# Designing a minibinder against the molybdopterin synthase sulfur carrier subunit

This site on the bacterial molybdopterin synthase sulfur carrier subunit poses a mixed chemical problem. Hydrophobic side chains lie beside several arginines, and much of the surface is loop, including a glycine-rich tail that offers little but backbone in places. A binder has to cover the nonpolar groups while accommodating the charges and peptide bonds around them.

Target sequence: MAVKVRIPTPLQRLTQGKEEVEGKPGTVIELINDLETKYPGIAERISEGGKVRRFVNVYVNEEDIRFLQAEQTLVKDGDEVSIVPAIAGGK

Starting 86-residue minibinder: SYFEGLSKSERKLYKFMEKLLRKAGFESEEEIEDFYNWFDMFEEPREAFEDLFKQAEPDPDNEKVYNLAKLFRKNEDRLMKLAEAQ

Predicted starting complex, target first:
């Protein structure tokens, strides 16, 4: 069971140069915690205090989680999650 | 503000980037601080500039980023000189 997670360029040094990695199904915050067990240091770049950082956008199948259930958005096997640092204010 | 703790050279770089940000349409302190946080994710300033250049598409929904990339390209030599001053 796997979720495909696309890693932005500045974080790829934490994922051993990989642009895509696998995560476990669950909520977005649980997925981020799973990534942390595999790639130490990555969770603090994406989130703080159980919330995704304001300058980071997270998409599940091309939809911004802020328009879904935010950090509690469920991600299932076969979904694609993208982590995208926001240069312009996130929507 | 994230200027505290920056060297004099770093402050010059960030102040210049702020001018370009405001010219590109980034108007709030929040938007500017979000850019700094994004920029600081990169180990080297050139990596951030190259990433910005890849993101910039001529698209109404991406206008501020597109304008910023154009301004950064136009001022690349100065940006790099400021970035390398430390």
């Amino acid at each position: 069971m796997a979720v495909k997670v696309r890693i932005p360029t500045p974080l790829q040094r934490l994922t051993q140069g990989k642009e895509e990695v696998e995560g476990k199904p669950g909520t977005v915050i649980e997925l981020i915690n799973d990534l942390e067990t595999k790639y130490p240091g990555i969770a603090e770049r994406i989130s703080e205090g159980g919330k995704v950082r304001r300058f980071v956008n997270v998409y599940v199948n091309e939809e911004d989680i802020r328009f879904l259930q935010a950090e509690q958005t469920l991600v299932k096997d076969g979904d694609e999650v993208s982590i995208v640092p926001a240069i312009a204010g996130g929507k | 503000s994230y200027f505290e703790g920056l060297s004099k050279s770093e402050r010059k770089l960030y102040k210049f980037m702020e001018k370009l940000l405001r010219k590109a349409g980034f108007e709030s302190e929040e938007e500017i601080e979000d850019f700094y946080n994004w920029f600081d994710m990169f180990e080297e300033p050139r990596e951030a500039f190259e990433d910005l250049f890849k993101q910039a598409e001529p698209d109404p929904d991406n206008e501020k980023v597109y304008n910023l990339a154009k301004l950064f390209r136009k001022n690349e030599d100065r940006l790099m000189k400021l970035a390398e001053a430390q």

All structures and outcomes here come from computation, not from experiment.

At the start, binder helix 2 supplies most of the interface. Its E30 and D34 form salt bridges with target R54, its N37 rests against target F55, and its W38 lies along target P85, A86 and I87. Binder F26, F35, Q55 and V65 also gather around target I87. Each candidate is made from the best design so far, the incumbent, and compared with it.

1. M41L, in helix 2, scores above the starting design and becomes the incumbent. Methionine touches target P10, L11, F55 and P85, with a backbone hydrogen bond to R13. Leucine keeps target F55 and P85 and exchanges the rest for R45. Its shorter, branched side chain may fit this patch with less flexibility to lose.

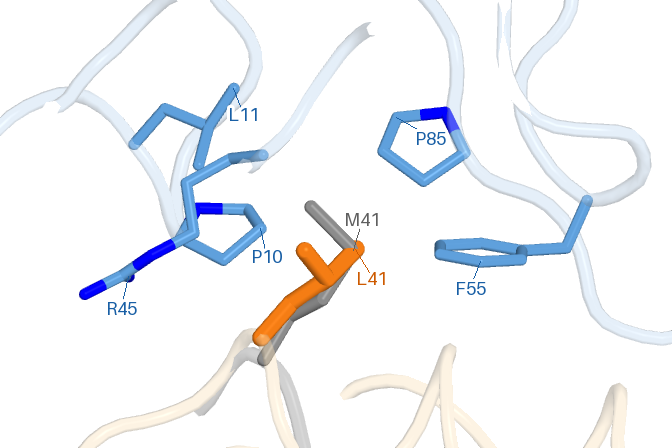
M41L beside target P10, L11, R45, F55 and P85, with the old side chain gray, the new one orange and target residues blue. Dashes in these pictures mark polar contacts in a single prediction; only those that persist from model to model count as bonds in the text.

2. F35L, N37V, L41V and E47Q together score far below the incumbent. No reliable complex emerges, so the new contacts are unknown. Shrinking binder F35 and L41 could loosen the packing around target I87, F55 and P85, but no single substitution can be blamed.

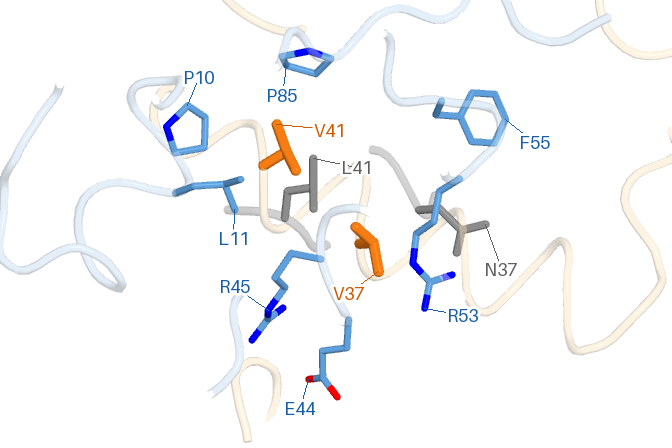
L41V and N37V, shown with target P10, R45, R53, F55 and P85.

3. With D34F in helix 2, the candidate scores below the incumbent. The ring reaches target R54, F55, A88 and G89, but the salt bridge to R54 is gone, and binder F26 leaves target I87. The added nonpolar contact apparently does not repay the lost charge pair.

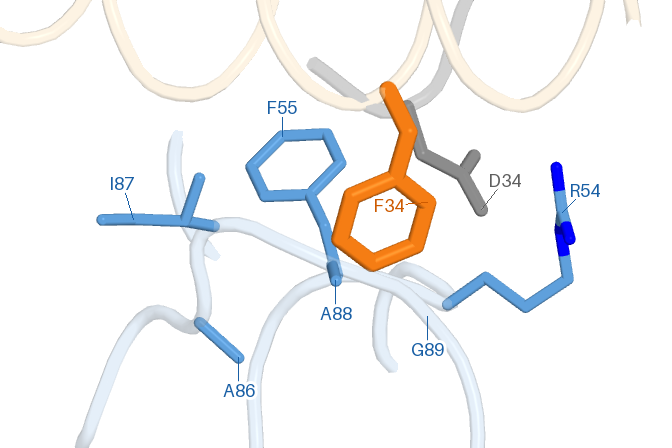
D34F with target R54, F55, A88 and G89.

4. The pair F42Y and P58A scores above the incumbent, and both are carried forward. In the loop after helix 2, tyrosine meets target P10 as phenylalanine does, while binder position 58 in helix 3 has no stable contact either way. Binder Q55 gains a hydrogen bond to the backbone of target P85, so the benefit may be indirect, and it could come from either substitution.

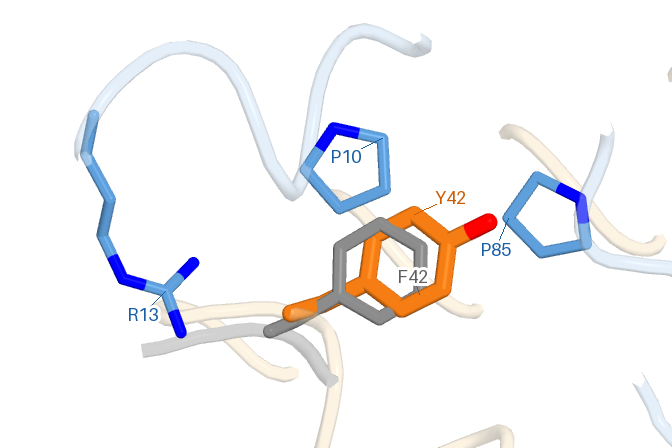
F42Y with target P10, R13 and P85.

5. Combining L13F, N37H, E63K and Y66V gives a candidate that scores about level with the incumbent, which stays. Histidine takes over asparagine's contact with target F55. The other positions, in binder helices 1 and 4, make no lasting contact before or after, consistent with the neutral result.

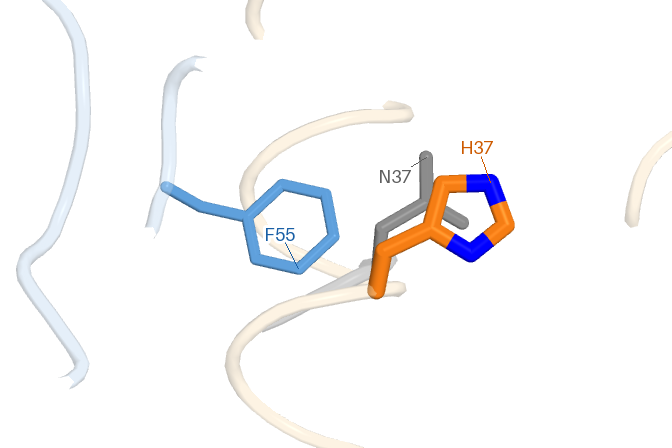
N37H beside target F55.

6. W38I, in helix 2, scores below the incumbent. Isoleucine reaches the same target residues, F55, P85, A86 and I87, but binder L41 loses target F55 and binder L52 loses target I87. The broad indole probably supports the surrounding packing in a way a smaller side chain cannot.

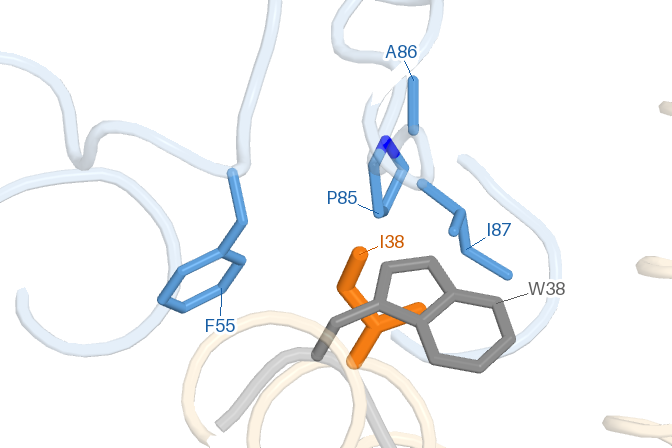
W38I with target F55, P85, A86 and I87.

7. A candidate carrying D34L, N37F, L41E and V65M scores far below the incumbent. Its placement on the target is too uncertain to read contacts from. Plausible costs are removing the charge paired with target R54 and putting a carboxylate where leucine covers target F55 and P85.

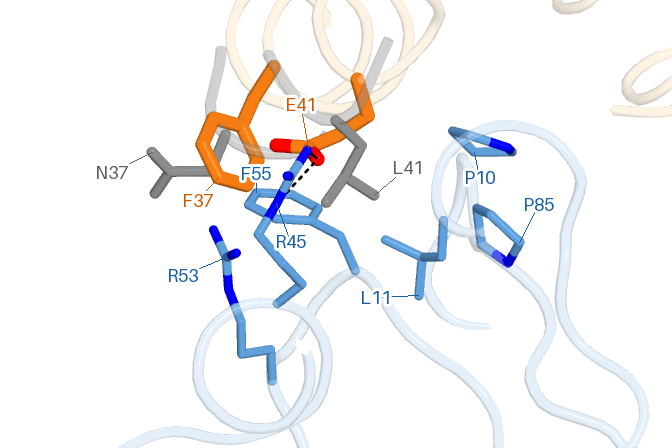
L41E and N37F, shown with target R45, R53, F55 and P85.

8. E43W with Q55L scores far below the incumbent. The loop tryptophan lies against target R13 and hydrogen-bonds to the backbone of P10. In helix 3, leucine still touches target I87 but cannot make glutamine's hydrogen bonds to the backbone of P85 and I87. That loss is a likely cause, though the substitutions are not tested apart.

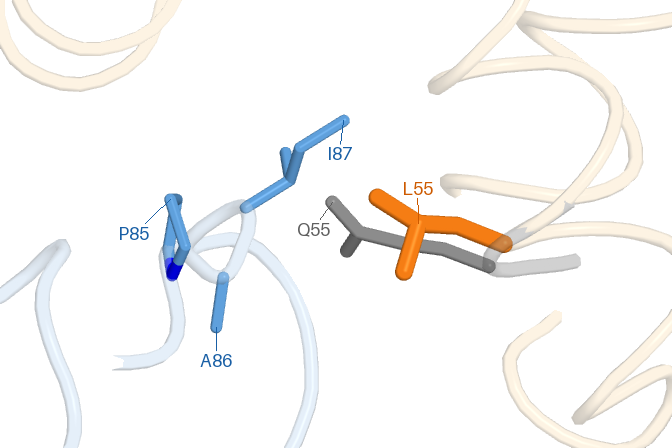
Q55L with target P85, A86 and I87.

9. W38M plus D61Y scores below the incumbent. Methionine keeps target F55, P85 and I87 but gives up A86, and the loop substitution at binder position 61 removes only a glancing contact with target K91. This again suggests that tryptophan's breadth matters.

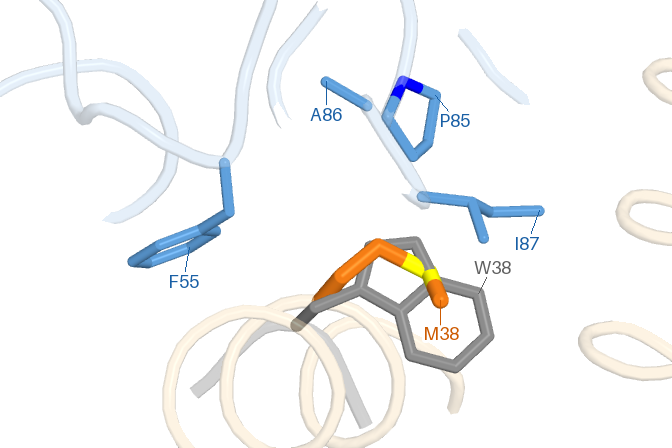
W38M with target F55, P85, A86 and I87.

10. On its own, D34Y scores far below the incumbent. Tyrosine spreads over target R54, F55, A86, A88 and G89 and hydrogen-bonds to the R54 backbone. However, the salt bridge disappears, and binder F26, W38 and Q55 each lose an interaction. As with phenylalanine, a ring here seems both to sacrifice the charge pair and to unsettle other contacts.

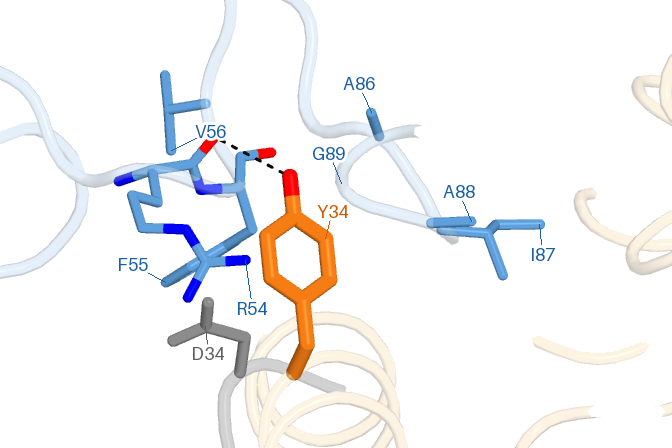
D34Y with target R54, F55, A86, A88 and G89.

11. Together, S28T, N37H, W38F and L41M score below the incumbent. Binder F38 no longer reaches target F55, and binder M41 drops target R45 and F55 while picking up P10. Since loop position 28 makes no stable contact and N37H appears in a neutral candidate, positions 38 and 41 are the likelier causes.

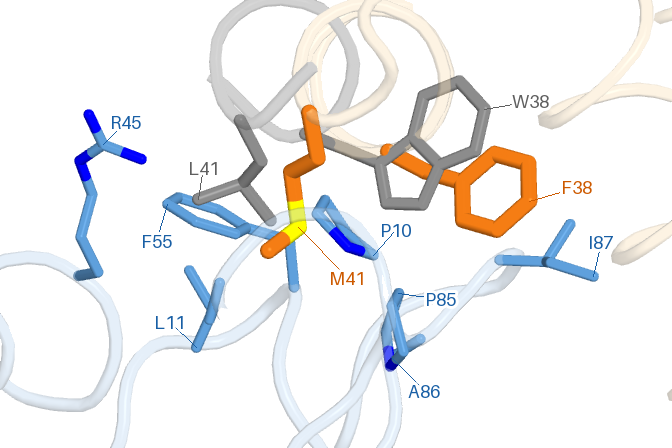
L41M and W38F with target P10, R45, F55, P85 and I87.

12. The L41Y candidate scores below the incumbent. Tyrosine retains leucine's packing partners and adds target P10, L11 and a hydrogen bond to the R45 backbone. The incumbent's backbone hydrogen bond to target R13 goes, as does the packing of binder D34 against target R54. The ring may be too bulky to leave helix 2 seated as before.

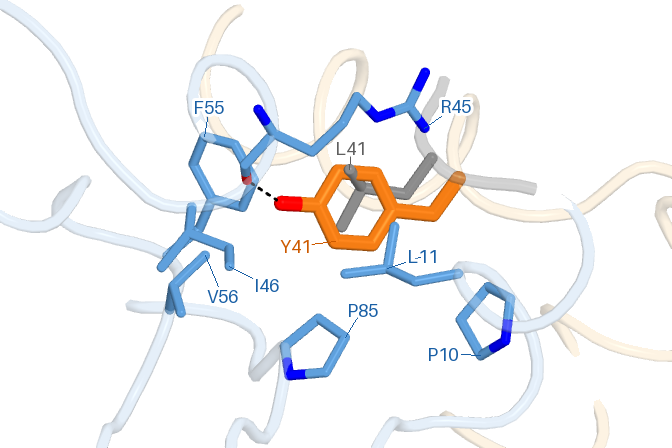
L41Y among target P10, L11, R45, F55 and P85.

13. D34Y, Y42I, D59W and D61E in combination score far below the incumbent. The prediction settles on no dependable binding mode, so contacts cannot explain the result. D34Y is already costly alone, and the share of the loop substitutions is unknown.

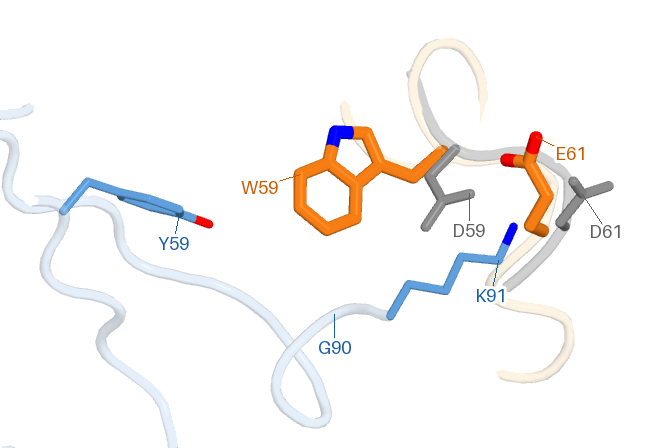
D59W and D61E, with the candidate overlaid on the earlier design's pose, near target Y59, G90 and K91.

14. F35Q and N37I, both in helix 2, score below the incumbent. Glutamine stays against target I87 and adds a hydrogen bond to the A88 backbone, while isoleucine maintains contact with target F55. Binder Q55 loses its bond to target P85. A polar amide may be a poorer cover for target I87 than a phenyl ring, though N37I could contribute.

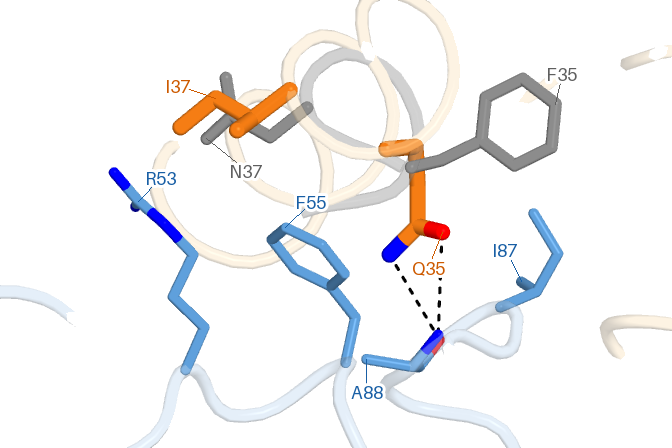
F35Q and N37I with target R53, F55, I87 and A88.

15. With L41F and D59P, the design scores far below the incumbent. Phenylalanine extends to target P10, L11 and V56, but binder D34, W38 and L52 lose packing against target R54, F55 and I87, respectively. This resembles the crowding inferred for tyrosine, although the proline, which has no stable target contact, might also strain its loop.

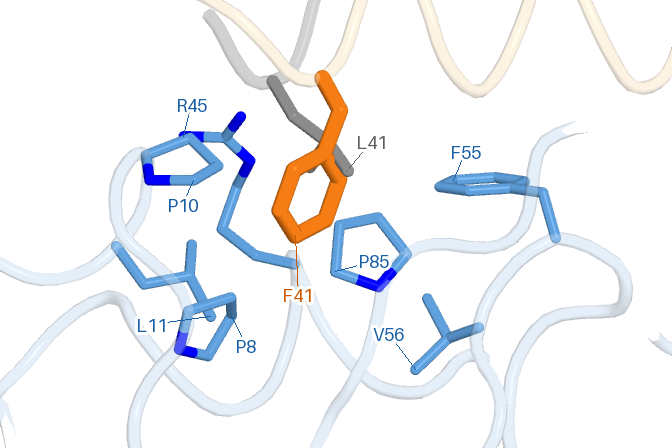
L41F among target P10, L11, R45, F55, V56 and P85.

16. D51H and Q55K, both in helix 3, score below the incumbent. Histidine loses only a faint contact with target P85. Lysine, like leucine before it, touches target I87 without reproducing glutamine's hydrogen bonds to the backbone, which strengthens the case for an amide at binder position 55.

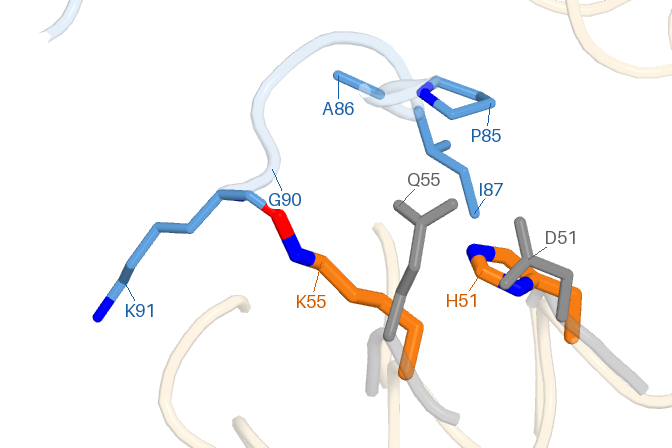
Q55K and D51H with target P85, A86, I87, G90 and K91.

17. F3M, N37R, D51A and E57D together score far above the incumbent and are all kept. Arginine stays against target F55, despite approaching the like-charged target R53, and the other new residues make no lasting contact. Binder D34 gains target F55, while binder Q55 loses its bond to target P85. Arginine's long stem may cover target F55 better, or removing a carboxylate near target P85 may help, but the contacts do not explain so large a gain.

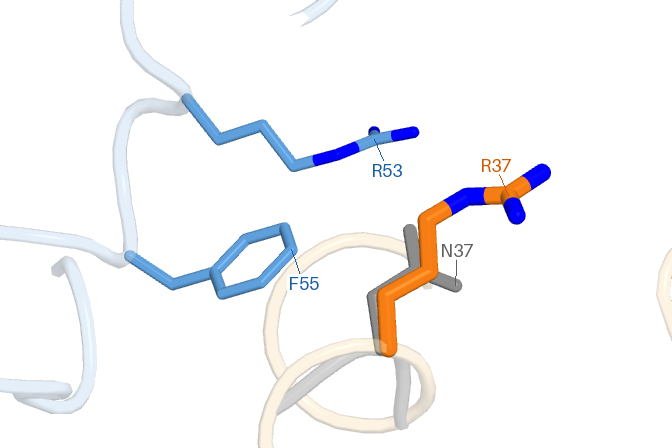
N37R beside target R53 and F55.

This last candidate is the best overall. It carries F3M, N37R, M41L, F42Y, D51A, E57D and P58A, scores far above the start, and has a confidently predicted interface.

Final sequence: SYMEGLSKSERKLYKFMEKLLRKAGFESEEEIEDFYRWFDLYEEPREAFEALFKQADADPDNEKVYNLAKLFRKNEDRLMKLAEAQ

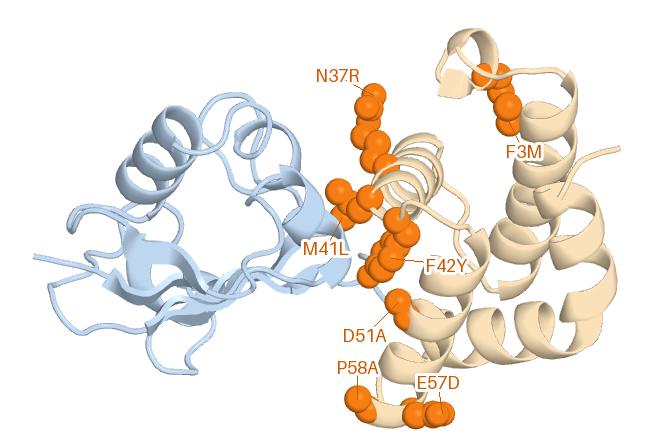
The whole final complex, with the target pale blue, the binder pale orange and side chains that differ from the start as orange spheres.

For this target, the predictions favor a fitted hydrophobic center with specific polar partners around it. On the binder, that means a broad tryptophan at 38 across target F55 and P85 to I87, and a compact leucine at 41 against target R45, F55 and P85. Binder F26, F35, L52 and V65 enclose target I87, acidic residues at binder positions 30 and 34 pair with target R54, and binder Q55 offers an amide to the tail's backbone. Binder R37 and Y42, against target F55 and P10, belong to favored combinations, though neither is tested alone.

The predictions disfavor aromatic rings at binder positions 34 and 41 and smaller side chains at 38. Less directly, they argue against a polar residue at 35 or replacing the glutamine at 55. Reaching more of the target tends not to improve predicted binding when it costs the salt bridge, backbone hydrogen bonds or packing already in place.